# Mutating a nanobody against a PIN domain-containing protein

The target is a PIN domain-containing protein from Candidatus Gottesmanbacteria.

Target sequence: MALYVLDSFALLAFLQKESGSGRVNDLLEKARKKQATVLFSEISLGEVYYILIRALGLEEANVMLAHILALPMTMTPVVRDSVLMAAQYKARGAISYADCFVVALAVAEHATVVTGDREFTAFEKDVDILWIDAP

Starting nanobody, numbered sequentially like the target: QVQLQESGGGLVQSGGSLRLSCAASRNTSSPIYVGWYRQAPGNQRELVASIFSTGAINYVDSVKGRFTISRDIAENTVYLQMNSLNPEDTAVYYCKGVGLYRDGSEDYWGKGTQVTVSS

All structures and outcomes here are computed predictions, and none has been checked by experiment.

## Trial 1: R102K

In the nanobody's CDR3, R102 forms salt bridges with target E47, D99 and D117, packs against target S8 and F9, and hydrogen bonds to S8.

With lysine, predicted binding is about the same, so the starting design remains the template. K102 keeps only the bridges to D99 and D117, suggesting that arginine's full network is dispensable.

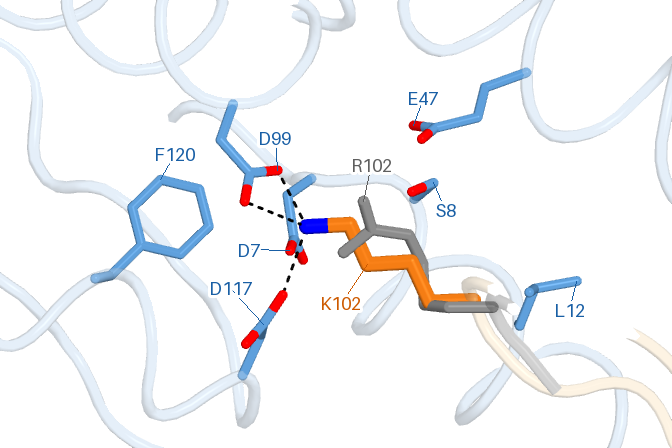
R102K, with the old side chain in gray, the new in orange and target residues, including E47, D99 and D117, in blue. Dashes in these pictures mark polar contacts in a single prediction; a bond that most other predictions lack is treated as absent in the text.

## Trial 2: L100H

CDR3 residue L100 lies against target L12, I51 and L52, and its backbone hydrogen bonds to target Q16.

The mutant is predicted to bind far more weakly and is dropped. It has no reliable placement on the target. A flat, polar ring probably suits this aliphatic patch poorly.

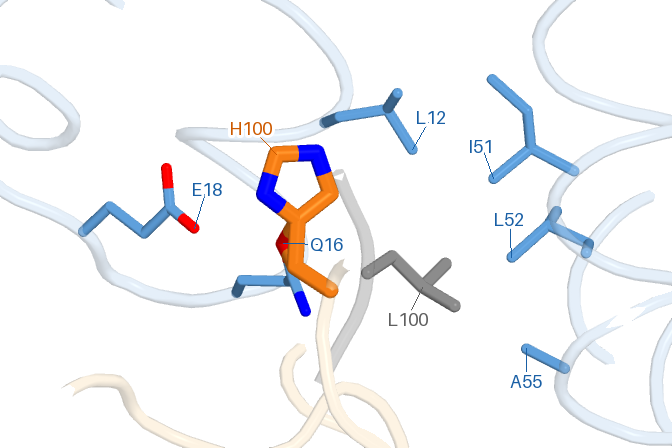
L100H with target L12, Q16, I51 and L52.

## Trial 3: T54V

T54, in CDR2, rests on target M64 and H67.

Valine is predicted to bind more tightly, and this design becomes the template. V54 touches the same residues. It keeps threonine's shape but swaps a hydroxyl for a methyl, which is likely easier to bury against methionine.

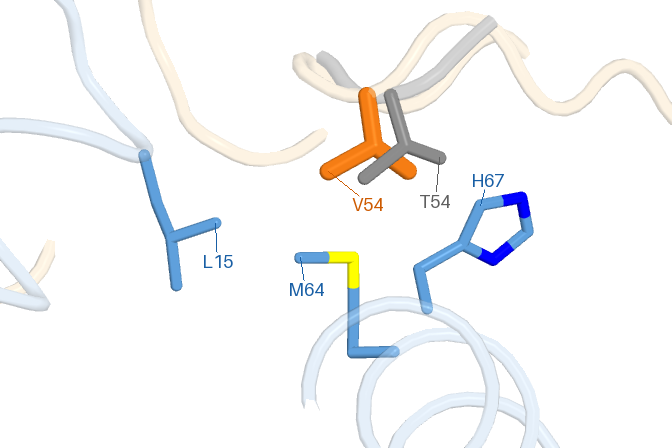
T54V with target L15, M64 and H67.

## Trial 4: L100F and G104P

Both positions are in CDR3. L100 covers target L12, I51 and L52, while G104 grazes I51.

The pair is predicted to bind much more weakly and is discarded. No dependable binding geometry emerges. Phenylalanine may be too bulky, as histidine may have been, or proline may distort the loop; this trial cannot separate them.

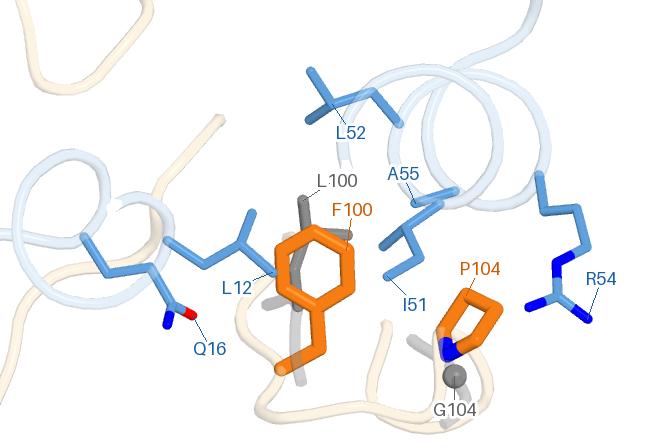
L100F and G104P with target L12, I51, L52 and A55.

## Trial 5: S29P and A56P

S29 in CDR1 touches target E18, and A56 in CDR2 brushes target V63 and H67.

Predicted binding hardly changes, and the template stays. P29 has no lasting contact, while P56 packs on H67. Nanobody Y33 and S50 gain contacts with target E60, and nanobody F52 with target L56, but nanobody S30 loses its backbone hydrogen bond to target Q16. Gains and losses may cancel.

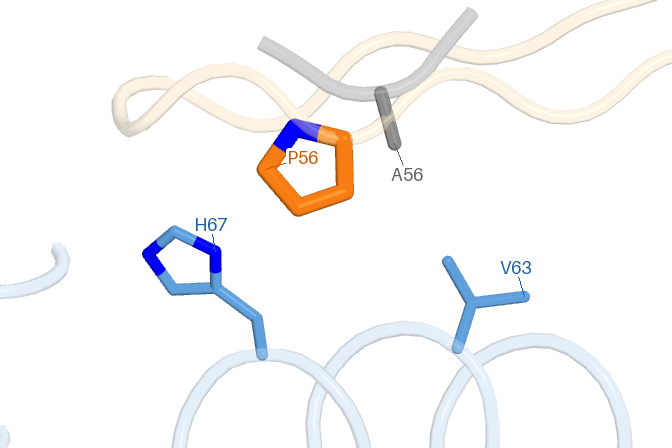
A56P with target V63 and H67.

## Trial 6: R102I

Nanobody R102 again supplies its salt bridges to target E47, D99 and D117, alongside contacts with S8 and F9.

Isoleucine is predicted to bind about as tightly and is not adopted. I102 merely packs against S8. The salt bridges apparently add little overall, perhaps because pairing charges requires stripping away their water.

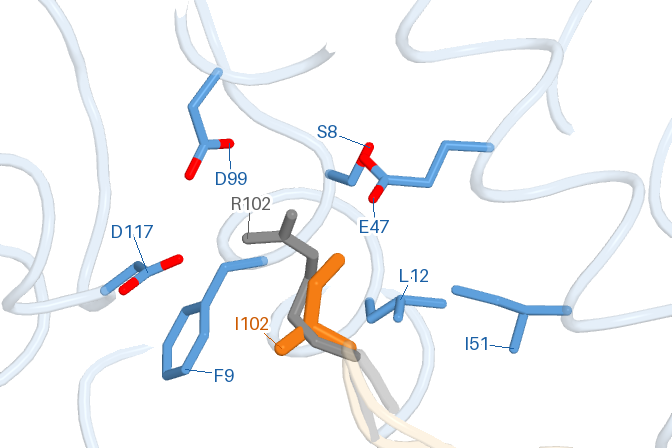
R102I with target S8, F9, E47, D99 and D117.

## Trial 7: S30G and R102S

S30 in CDR1 makes a backbone-to-backbone hydrogen bond with target Q16, and R102 reaches the target's acidic cluster.

Far weaker binding is predicted, so neither mutation is kept. The nanobody's position becomes uncertain. Lost charge alone is an unlikely cause, since isoleucine was tolerated at 102. Glycine may loosen CDR1, serine may be too small, or both may matter.

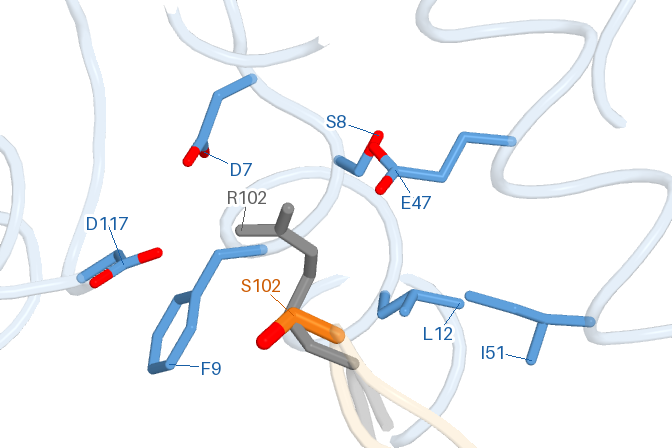
R102S with target S8, F9, E47 and D117.

## Trial 8: G99L and L100V

In CDR3, G99 only skims target Q16. Its neighbor L100 bonds to Q16 through its backbone and packs on target L12, I51 and L52.

This design is predicted to bind more tightly, and both mutations join T54V in the template. L99 still just skims Q16. V100 keeps the backbone bond but packs only on I51, and nanobody R102 loses its hydrogen bond to target S8. These contacts do not explain the gain. Replacing flexible glycine or adding β-branched valine might steady the loop.

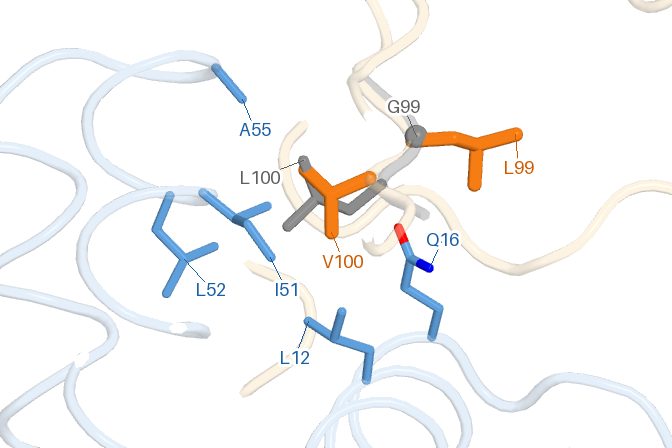
G99L and L100V with target L12, Q16, I51 and L52.

## Trial 9: P31L

P31, in CDR1, has no persistent contact with the target.

Leucine leaves predicted binding essentially unchanged and is not retained. L31 makes no lasting contact either, which probably explains the tolerance, although nanobody I32 loses touch with target L15.

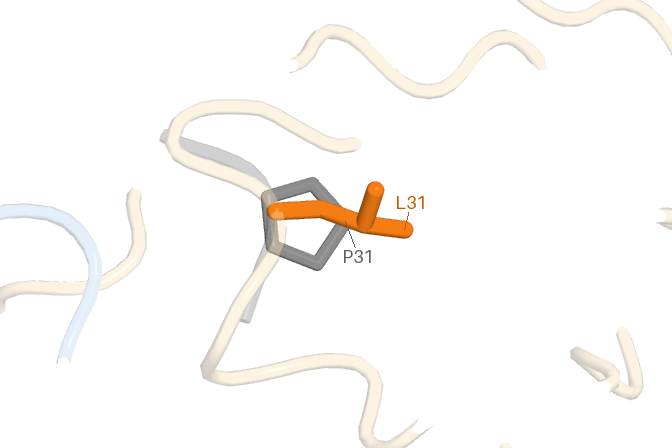
P31L, with no target residue close enough to draw.

## Trial 10: P31L and V100L

Nanobody P31 is out of steady contact, while V100 packs on target I51 and bonds through its backbone to target Q16.

The combination is predicted to bind more weakly and is set aside. L31 stays clear, and L100 adds target L52. Nanobody S50 and N58 gain hydrogen bonds to target E60, and V54 reaches target L15. More contacts evidently need not help. Since P31L alone was neutral, V100L is the likelier cause.

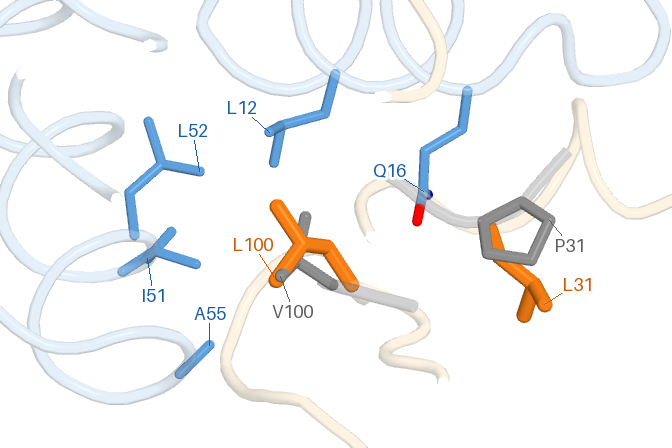
P31L and V100L with target L12, Q16, I51 and L52.

## Trial 11: S53A and D103R

S53 in CDR2 hydrogen bonds to the backbone of target L15. D103 in CDR3 has no regular partner on the target.

Weaker binding is predicted, and the template stands. A53 packs on target Q16 but lacks the hydroxyl for the L15 bond, while R103 finds no steady partner. Nanobody V54 gains contact with L15, and S30 loses its bond to Q16. The missing hydroxyl is a plausible cause, though the mutations are not separated here.

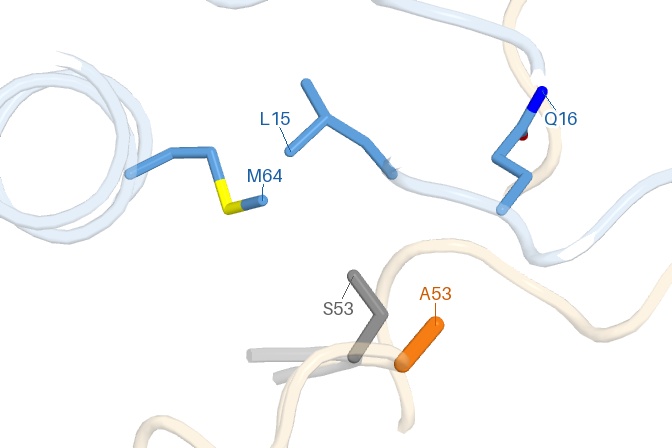
S53A with target L15, Q16 and M64.

## Trial 12: Y33Q

In the current template, Y33 of CDR1 leans on target L56 and E60.

The glutamine variant is predicted to bind more weakly and is left behind. Q33 still touches L56 and now hydrogen bonds to E60. That bond apparently cannot replace the broad packing surface of an aromatic ring.

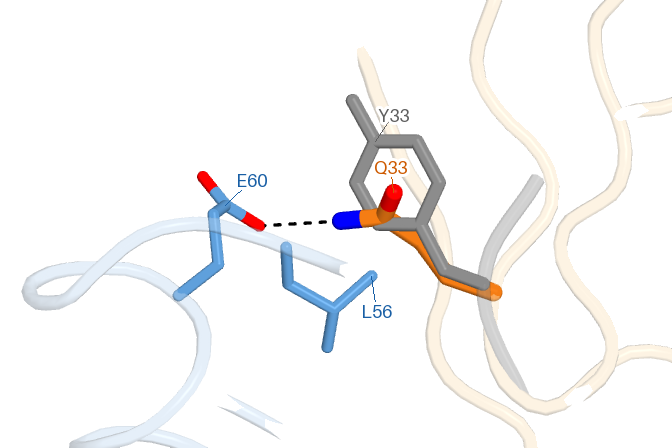
Y33Q with target L56 and E60.

## Trial 13: I32L

I32, in CDR1, sits among target L15, Q16, L56 and M64.

Leucine is predicted to bind more weakly, so isoleucine stays. L32 keeps the other contacts but no longer reaches L56. These side chains are isomers, so the position of the branch probably matters here.

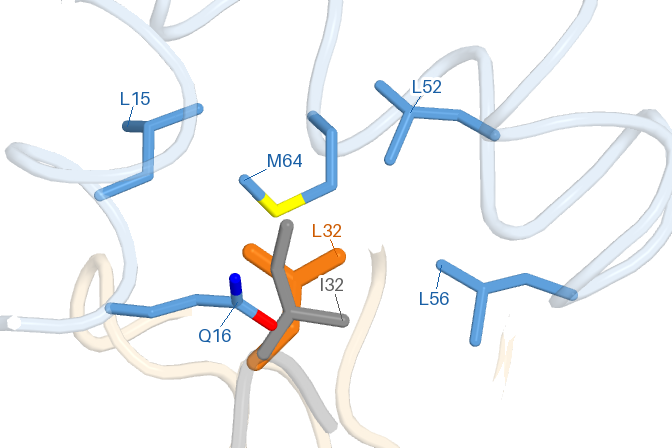
I32L with target L15, Q16, L56 and M64.

## Trial 14: V100L and D103R

Nanobody V100 touches target I51 and holds the backbone bond to Q16, while D103 has no stable target contact.

Together, the mutations are predicted to bind more weakly than the template and are not carried forward. L100 again spreads across target L12, I51 and L52, and R103 grazes target S96 and E119. As in trial 10, leucine's wider packing accompanies a loss that the contacts do not explain.

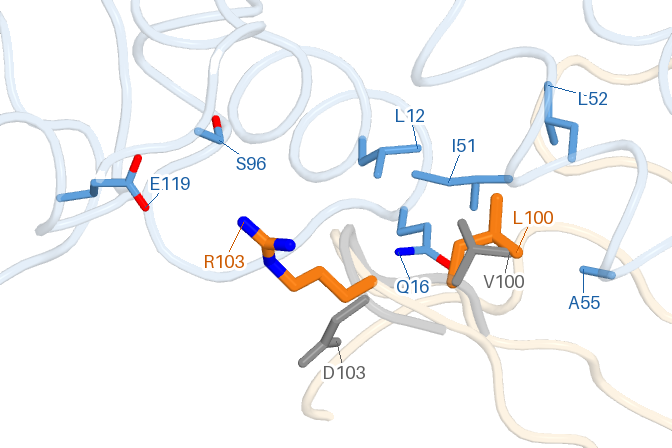
V100L and D103R with target L12, I51, L52, S96 and E119.

## Trial 15: D103R

Nanobody D103, which lacks a steady target partner, is now mutated alone.

Reversing its charge makes no real difference to predicted binding, and the template is unchanged. R103 only brushes target E119. This points to S53A as the likely cause of the loss in trial 11, and to V100L in trial 14.

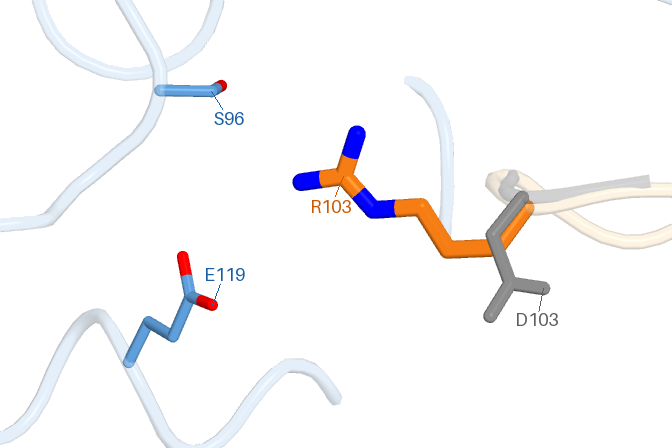
D103R with target S96 and E119.

## Trial 16: L99V

L99 in CDR3 makes glancing contact with target Q16.

Valine is predicted to bind about equally well, so leucine remains. V99 makes the same light contact, suggesting that the exact shape of this side chain matters little.

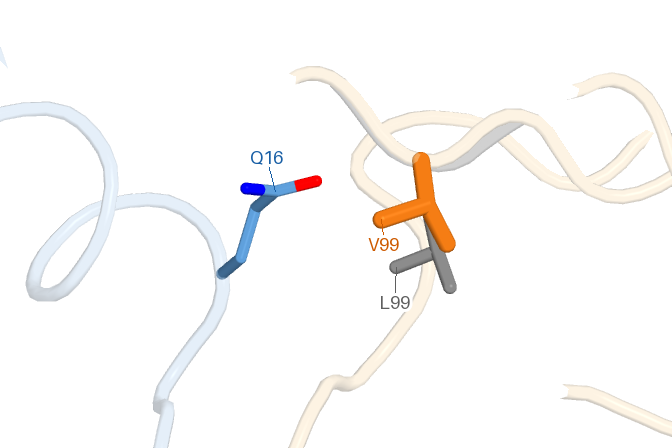
L99V with target Q16.

## Trial 17: I32Q and F52I

Nanobody I32 packs against target L15, Q16, L56 and M64, while F52 in CDR2 covers target E60, V63 and M64.

This pair is predicted to bind far more weakly and is rejected. Q32 loses L56 and M64, and I52 loses E60. Nanobody V100 gains target A55, while R102 leaves target F9. A polar amide and a missing ring probably both erode the hydrophobic packing, but their shares are unknown.

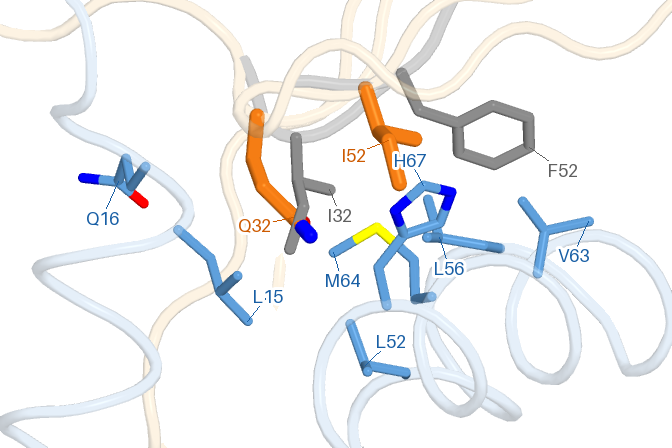
I32Q and F52I with target L15, Q16, L56, V63 and M64.

## Trial 18: S30F

Nanobody S30 bonds backbone to backbone with target Q16 and now also touches target K17.

Predicted binding holds level, and the mutation is not kept. F30 preserves both contacts, probably because a main-chain hydrogen bond needs no particular side chain.

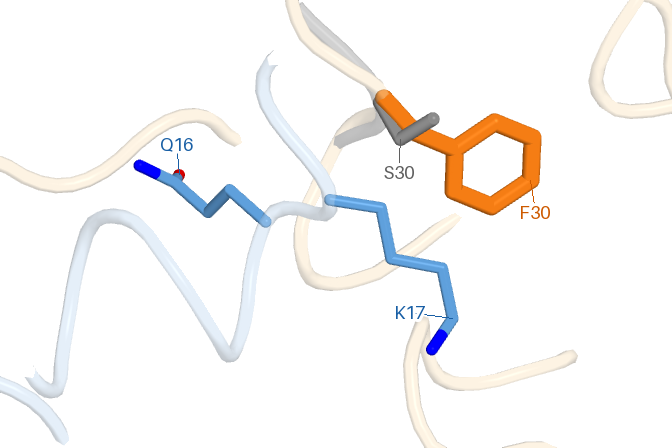
S30F with target Q16 and K17.

## The final design

The best design comes from trial 8 and carries T54V, G99L and L100V. It is predicted to bind far more tightly than the starting nanobody, with moderate confidence in the modelled interface.

Final sequence: QVQLQESGGGLVQSGGSLRLSCAASRNTSSPIYVGWYRQAPGNQRELVASIFSVGAINYVDSVKGRFTISRDIAENTVYLQMNSLNPEDTAVYYCKGVLVYRDGSEDYWGKGTQVTVSS

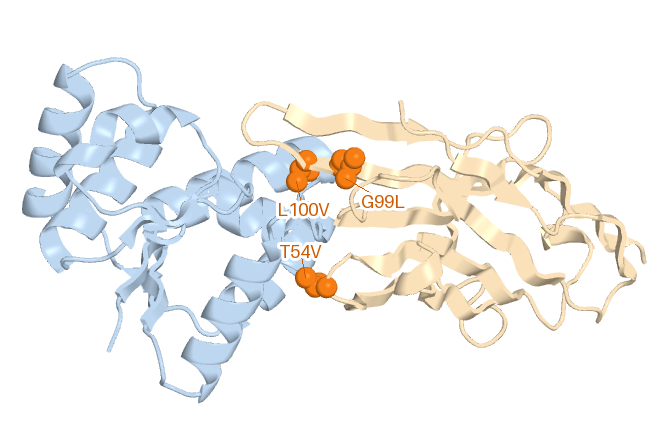
The final complex, with the target in pale blue, the nanobody in pale orange and the mutated side chains as orange spheres.

## What this target wants from a binder

The predictions favor well-fitted nonpolar side chains on the target's helical surface around L15, I51, L56, V63 and M64. On the nanobody, that means isoleucine at 32, tyrosine at 33 and valine at 54. F52 is worth preserving, although it was never changed alone. At 100, compact valine appears preferable to leucine, with either leucine or valine at 99.

Among polar contacts, the predictions appear to favor nanobody S53 bonding to the backbone of target L15. The final design also holds target Q16 through the backbones of nanobody residues 30 and 100. The salt bridges from nanobody R102 seem optional, as lysine and isoleucine both serve, and positions 30, 31 and 103 each tolerate a very different side chain.

The predictions argue against histidine and perhaps other rings at nanobody position 100, against glutamine at 33, and against even a change of branching at 32. They also disfavor the pairs S30G with R102S, L100F with G104P, and I32Q with F52I. Throughout, they seem to reward the fit of a side chain more than the number of residues it touches.